Engineer: The target is an OmpA-like domain-containing protein from Rhodopila: MRLTFASGQSDLSPESVAAIKQLTASVPSSDATTFNVDAYAPGTPDDPSTARRLSLSRAMAVRSALIADGVPSARIFVRALGAKFGDGPADRADVSVEGTGNQAAQK

The starting minibinder is: NKLSDSELEIFYWIFLQKLIEALNEGNIKKLEKYYDFYIKIFEKYASPSMKKEVEEFKKLAKKIAKDLLKNQ

Folding the sequences together gives this model.
Amino acid sequence: MRLTFASGQSDLSPESVAAIKQLTASVPSSDATTFNVDAYAPGTPDDPSTARRLSLSRAMAVRSALIADGVPSARIFVRALGAKFGDGPADRADVSVEGTGNQAAQK
Amino acid sequence: NKLSDSELEIFYWIFLQKLIEALNEGNIKKLEKYYDFYIKIFEKYASPSMKKEVEEFKKLAKKIAKDLLKNQ
Repeated sequence: MRLTFASGQSDLSPESVAAIKQLTASVPSSDATTFNVDAYAPGTPDDPSTARRLSLSRAMAVRSALIADGVPSARIFVRALGAKFGDGPADRADVSVEGTGNQAAQK
Repeated sequence: NKLSDSELEIFYWIFLQKLIEALNEGNIKKLEKYYDFYIKIFEKYASPSMKKEVEEFKKLAKKIAKDLLKNQ
């Protein structure tokens, strides 16, 4: 799931808050389920630290929204990847869920 | 004397990763330990050009600490 941010900001849009709620509602409650949050920001080679800090703030905002939706903090892992955004938009966070395969949670 | 800008950036990156590690582990004691160590190094060795980065680091660490206290 990809979330986008306005330039220079880490606040979640109402659309992003709603998308996070839909994601958490679709995930079975399970000890094995984890949420990975990879956040990015634009930067320059001579000031990589600004991008790292903004990306961490974005990751924390997503983390806070996941916690507000009932995800235990121990199941959330964030990375602040700064300007290492690859082919995607620089002003983004990607949320992925692990441990939902098989639906072995019916145990 | 003072550390070069490239040396300070390496330390800055290391300590940001340590703050993230503490956040992911839910470990406020680890956060406090790394914060104290970082501040001692940067206040002693940072050039005037790094003062803004040090202040931003302090703000970020405080935000992480508030998060850990609220969500523990």

Analyst: All structures here are computed, so every effect on binding is a prediction rather than a measurement.

Engineer: What does Leu23Lys/Phe57Lys do to the binder?

Analyst: Predicted affinity decreases sharply. Binder Leu23, in helix 1, originally rests against target Arg63, and Phe57, in helix 3, grazes target Arg53. The mutant has no reliable placement, perhaps because both lysines bring positive charge toward arginines.

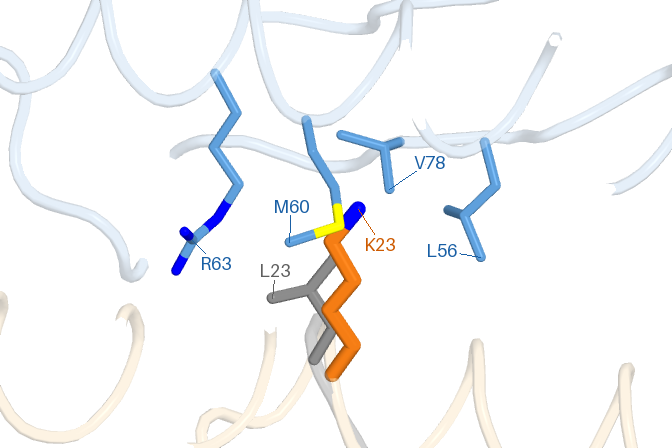
Leu23Lys overlaid on the parent pose near target Met60 and Arg63, with the old side chain gray, the new orange and target residues blue. Each close-up shows one of several predicted models, with close polar atoms joined by dashes; a bond that most other predictions lack is treated as absent in the text.

Engineer: What about Glu9Asp/Leu60Val?

Analyst: Predicted affinity is about unchanged. In helix 1, Asp9 gains a salt bridge to target Arg52, though binder Leu16 stops packing there. In helix 3, the shorter Val60 keeps target Arg53 but loses target Leu56. Gains and losses may cancel.

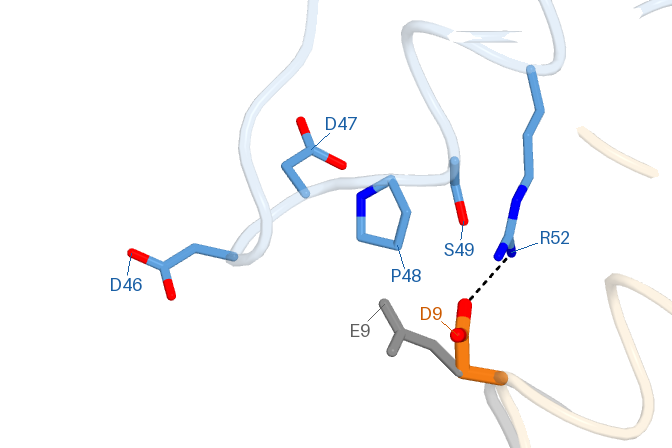
Glu9Asp beside target Pro48, Ser49 and Arg52.

Engineer: And Ile20Trp/Asn71Lys?

Analyst: It scores far below the parent sequence. Binder Ile20 normally meets target Leu56, and Asn71, in helix 3, meets target Ile67. The mutant's docking is uncertain; tryptophan may be too bulky, but either substitution could be responsible.

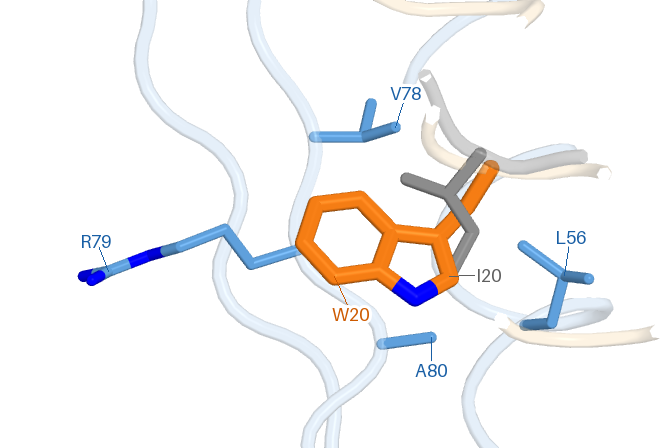
Ile20Trp near target Leu56, Val78 and Ala80.

Engineer: How does Glu9Leu/Leu60Met fare?

Analyst: It scores about level. Leu9, like the glutamate, only brushes target Ser49 and Arg52. The new methionine retains target Leu56 but gives up target Arg53, suggesting some latitude at binder position 60.

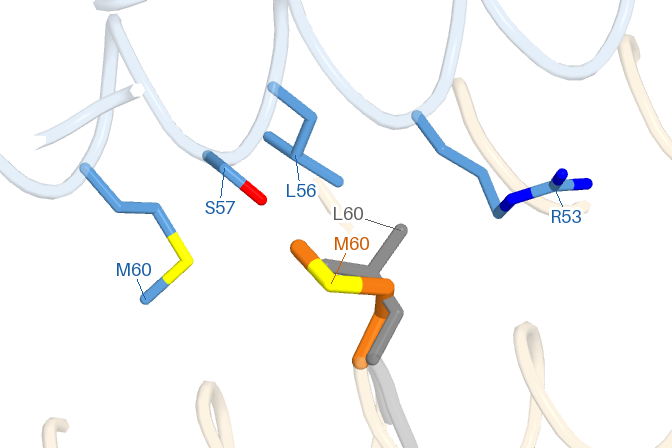
Leu60Met beside target Arg53 and Leu56.

Engineer: What happens with Leu23Met/Asp67Phe?

Analyst: Predicted affinity is much lower. Both original residues engage target Arg63, Leu23 by packing and Asp67, in helix 3, by a salt bridge. Phenylalanine cannot pair with that charge, which may contribute to the lack of a dependable pose.

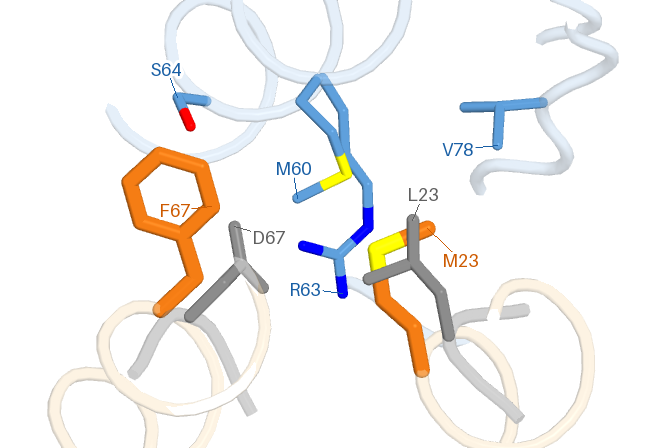
Leu23Met/Asp67Phe around target Met60 and Arg63.

Engineer: And Glu53Asp/Glu56Leu, in helix 3?

Analyst: The pair is expected to make little difference. Asp53 gains a salt bridge to target Arg53 but remains near the like charge of target Asp47. Binder Leu56 lies against target Arg53, as the glutamate does.

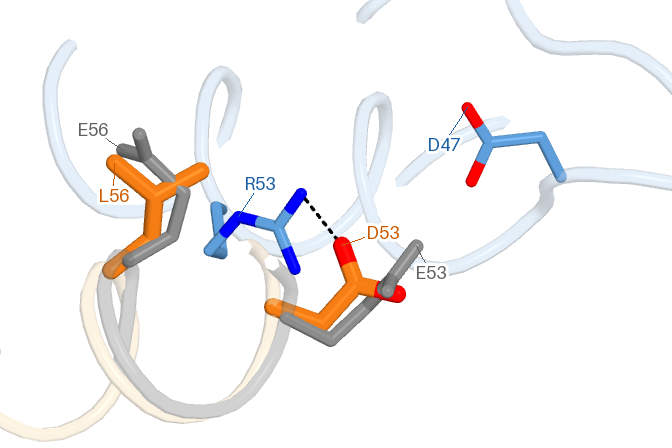
Glu53Asp/Glu56Leu with target Asp47 and Arg53.

Engineer: What about Glu53Asp/Asp67Phe?

Analyst: Predicted affinity decreases, and the binder cannot be placed with confidence. Since Asp53 is tolerated in the previous mutant, losing the bridge from binder Asp67 to target Arg63 is the likelier cause.

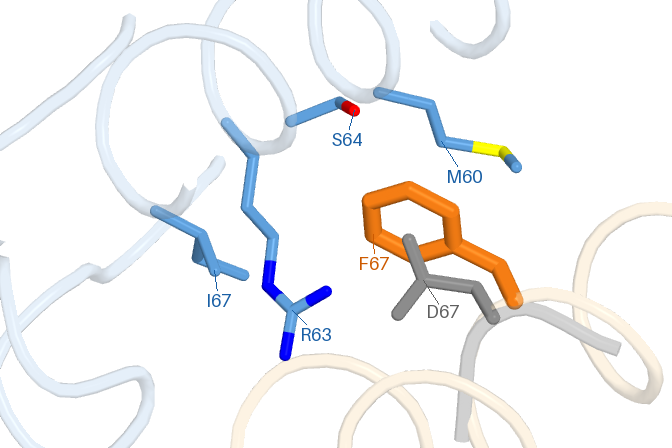
Asp67Phe near target Met60, Arg63 and Ser64.

Engineer: How does Tyr12Met/Glu56Leu fare?

Analyst: Predicted affinity is higher, and this becomes the parent sequence. In helix 1, Tyr12 contacts target Ser49 and hydrogen-bonds to target Arg53, whereas Met12 merely skims Ser49. Binder Phe57 now settles against both, and binder Leu56 keeps the Arg53 contact. Removing the tyrosine ring may make room for Phe57, though neither substitution is tested alone.

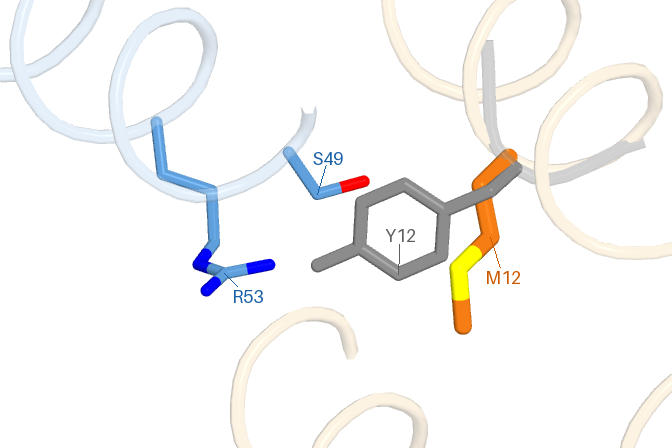
Tyr12Met beside target Ser49 and Arg53.

Engineer: What does Leu23Phe/Asn24Asp do?

Analyst: It is expected to hurt badly, and no trustworthy pose emerges. In the parent sequence, Asn24 touches target Phe77 and hydrogen-bonds to the backbone of target Val78, on a strand. Aspartate lacks the amide's donor group, and phenylalanine may crowd target Arg63.

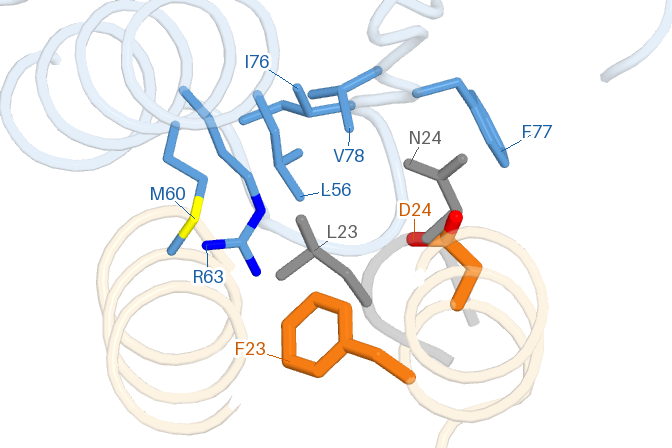
Leu23Phe/Asn24Asp overlaid on the parent pose near target Arg63, Phe77 and Val78.

Engineer: And Met12Ser/Glu53Gln?

Analyst: This mutant scores below the parent sequence. Ser12 makes no lasting contact, and neutral Gln53 loses the salt bridge that Glu53 now forms with target Arg53. Binder Phe57 also loses its packing against target Ser49 and Arg53. Either loss could matter.

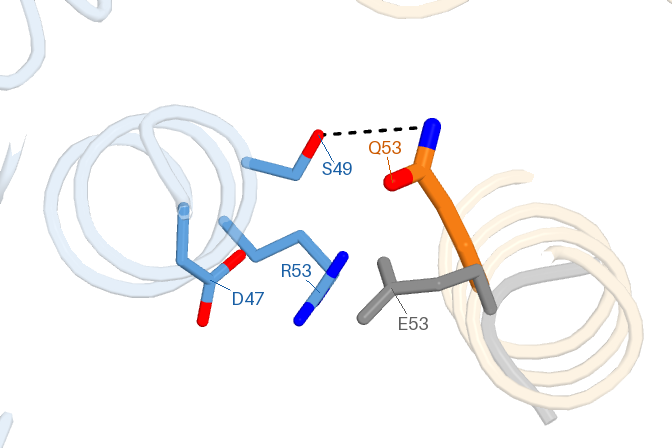
Glu53Gln near target Asp47, Ser49 and Arg53.

Engineer: What about Met12Tyr/Asp67Glu?

Analyst: Predicted affinity decreases greatly. Tyr12 recovers its old contacts, while Glu67 keeps the bridge to target Arg63 and adds a hydrogen bond to target Ser64. However, binder Phe57 again loses its packing, which may be worth more than the added bonds.

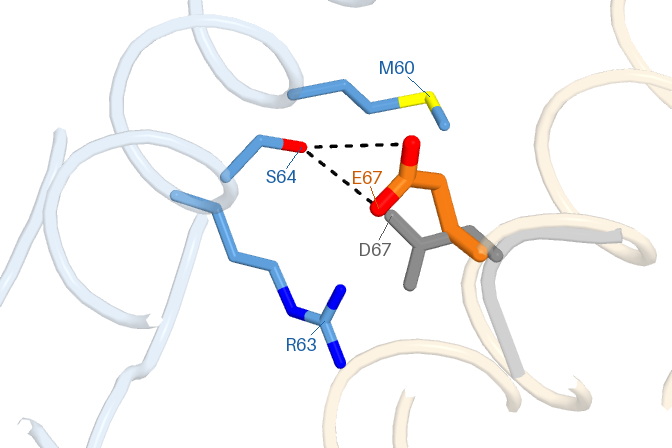
Asp67Glu with target Met60, Arg63 and Ser64.

Engineer: How about Phe57Tyr/Ile64Phe, both in helix 3?

Analyst: Predicted affinity is far lower. Tyr57 stays against target Arg53 and hydrogen-bonds to target Ser49, while binder position 64 switches from target Met60 to target Leu56. Other contacts appear too, so the contacts do not readily explain the drop.

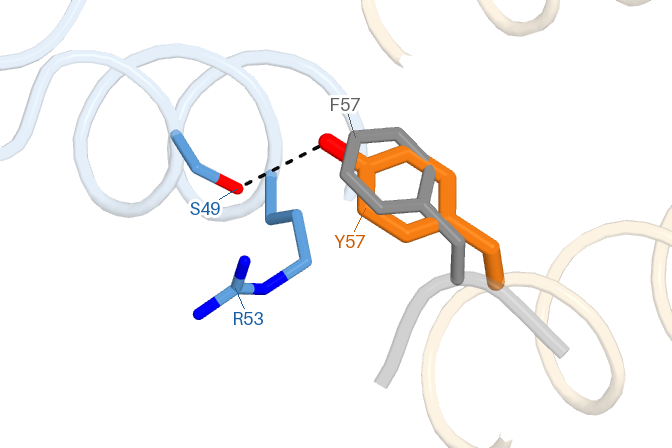
Phe57Tyr beside target Ser49 and Arg53.

Engineer: And Glu53Met/Leu60Phe?

Analyst: It scores far below the parent sequence. Met53 forfeits the salt bridge to target Arg53. Phe60 keeps the leucine's partners, but its bulk may shift the helix: binder Phe57 loses target Ser49, and binder Asp67 loses target Met60.

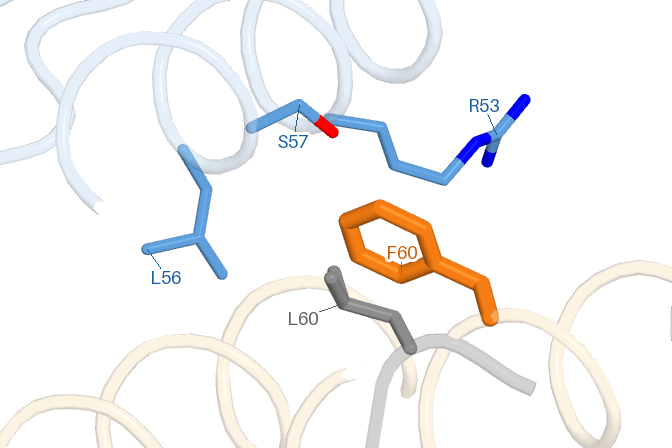
Leu60Phe near target Arg53, Leu56 and Ser57.

Engineer: What happens with Leu16Gln/Leu23Gln?

Analyst: The pair is expected to hurt severely, leaving the binding pose unresolved. These helix 1 leucines lie against target Arg52 and Arg63, respectively. Arginine has a hydrocarbon stem beneath its charged tip, which probably suits leucine better than polar glutamine.

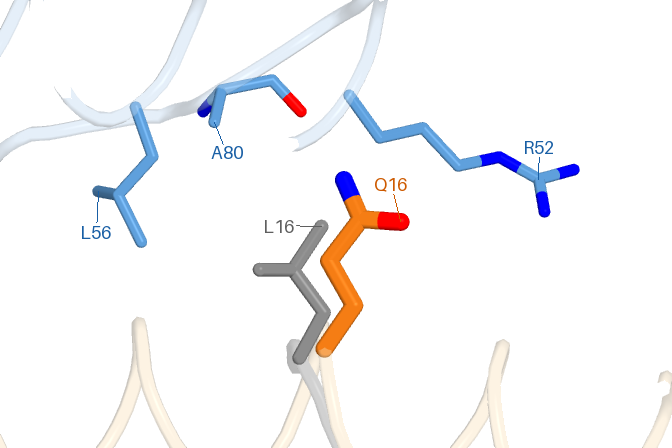
Leu16Gln overlaid on the parent pose near target Arg52, Leu56 and Ala80.

Engineer: And Leu16Phe/Leu68Ala?

Analyst: Predicted affinity decreases steeply. Binder position 16 trades target Arg52 for target Arg53 and Leu56. In helix 3, Ala68 loses the leucine's light touch on target Arg63, and binder Asp67 loses its salt bridge. That rearrangement may outweigh new packing elsewhere.

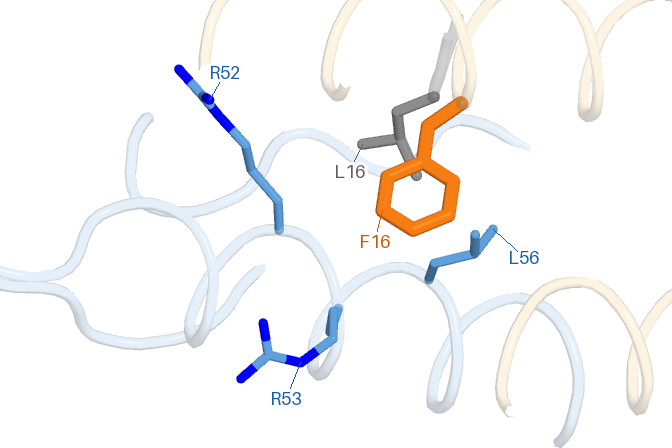
Leu16Phe among target Arg52, Arg53 and Leu56.

Engineer: What about Trp13Gln/Gln17Ser, in helix 1?

Analyst: Predicted affinity increases, making this the parent sequence. Where Trp13 simply leans on target Arg52, Gln13 contacts target Pro48 and hydrogen-bonds to target Ser49 and Arg52. Ser17 also bonds to Arg52, whereas Gln17 has no steady partner, and binder Glu9 gains a bond to the Ser49 backbone. This polar patch seems to favor a hydrogen-bond network, though the credit belongs to the pair.

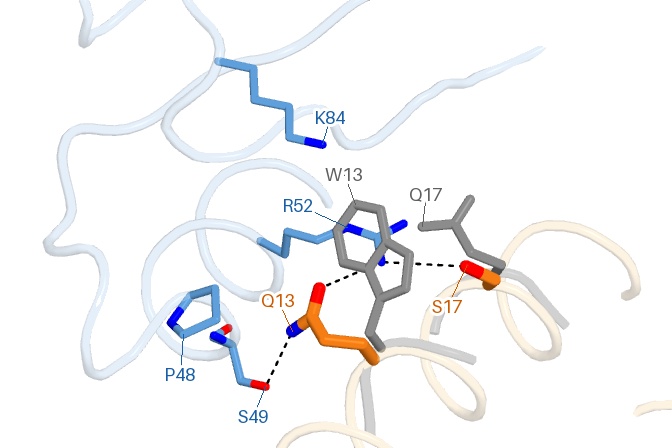
Trp13Gln/Gln17Ser with target Pro48, Ser49 and Arg52.

Engineer: How does Phe57Val/Asp67Phe fare?

Analyst: Predicted affinity is lower. The small Val57 loses target Ser49 and scarcely reaches target Arg53. Phe67 keeps target Met60 but cannot form the salt bridge to target Arg63. Both losses plausibly contribute.

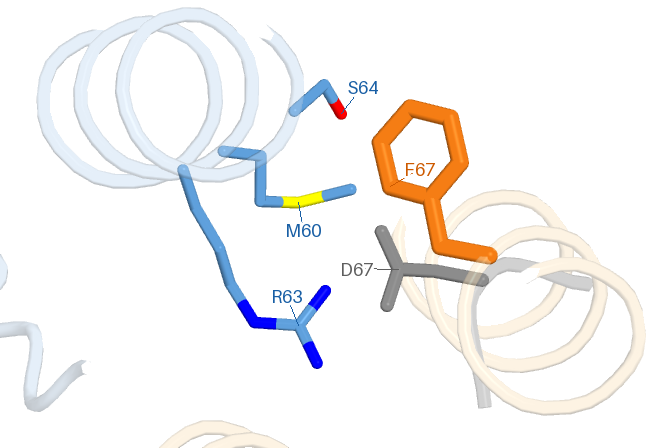
Asp67Phe beside target Met60, Arg63 and Ser64.

Engineer: And Ile64His/Asp67Trp?

Analyst: It scores far below the parent sequence, with no convincing placement. Both original residues touch target Met60. Histidine probably suits that nonpolar side chain less than isoleucine does, and tryptophan removes the charge that pairs with target Arg63.

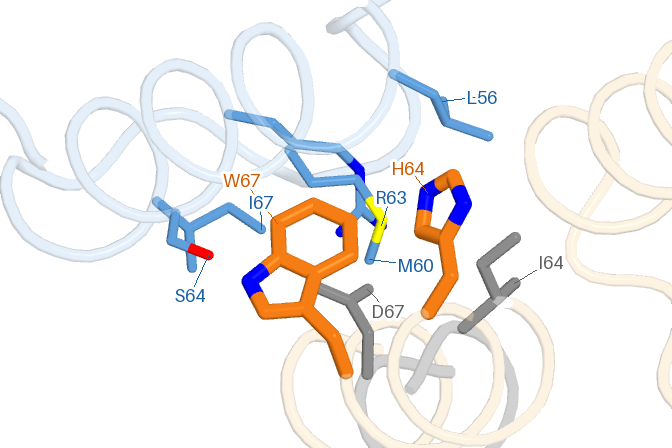
Ile64His/Asp67Trp overlaid on the parent pose near target Met60 and Arg63.

Engineer: What does Ser17Ile/Leu56Phe do?

Analyst: Predicted affinity is much lower. Ile17 loses the hydrogen bond to target Arg52, and bonds from binder Glu9 and Gln13 to target Ser49 also disappear. Binder Phe56 still meets target Arg53, so the disrupted polar network is the more apparent explanation.

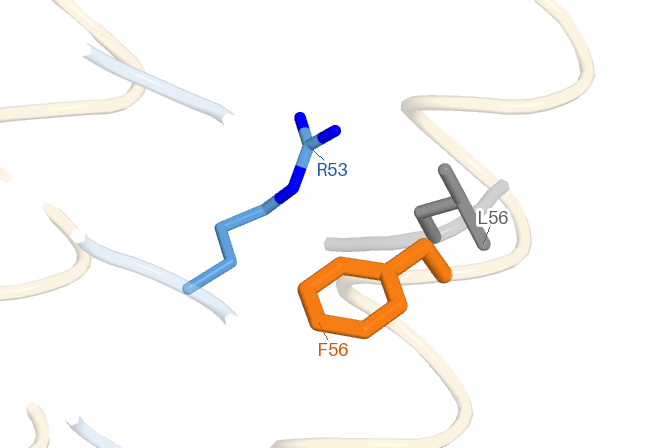
Binder Leu56Phe beside target Arg53.

Engineer: Which design comes out best overall?

Analyst: The one carrying Tyr12Met/Trp13Gln/Gln17Ser/Glu56Leu, with a confidently modelled interface and far higher predicted affinity than the start: NKLSDSELEIFMQIFLSKLIEALNEGNIKKLEKYYDFYIKIFEKYASPSMKKEVELFKKLAKKIAKDLLKNQ

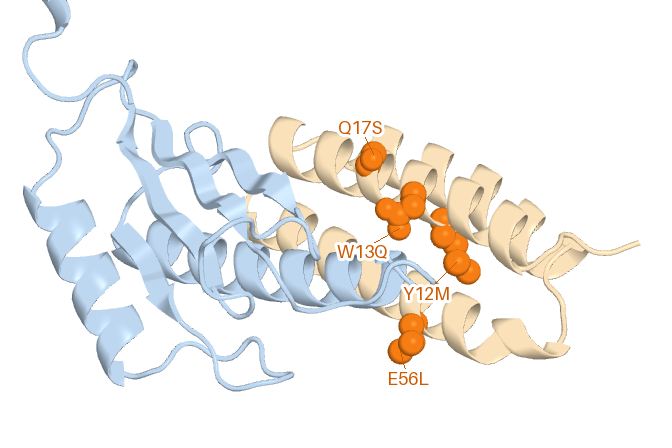
The final complex, with the target pale blue, the binder pale orange and side chains differing from the start as orange spheres.

Engineer: What does this target want from a binder?

Analyst: On binder helix 1, the predictions favor hydrogen-bonding side chains, Gln13 and Ser17, facing the target's Ser49 and Arg52 patch, and methionine at position 12. They retain aliphatic Leu16, Ile20 and Leu23 against target Arg52, Leu56 and Arg63, respectively, and the Asn24 amide at the backbone of target Val78.

On helix 3, they favor nonpolar Leu56, Phe57 and Leu60 around target Arg53, Ile64 against target Met60, and acidic Glu53 and Asp67 paired with target Arg53 and Arg63. The recurring pattern is to pack against an arginine while giving it a polar or acidic partner.

They disfavor lysines facing those arginines, removal of either acid, and bulky rings at binder positions 16, 20, 23, 60, 64 and 67. Because every mutant carries two substitutions, these preferences for individual positions remain inferences.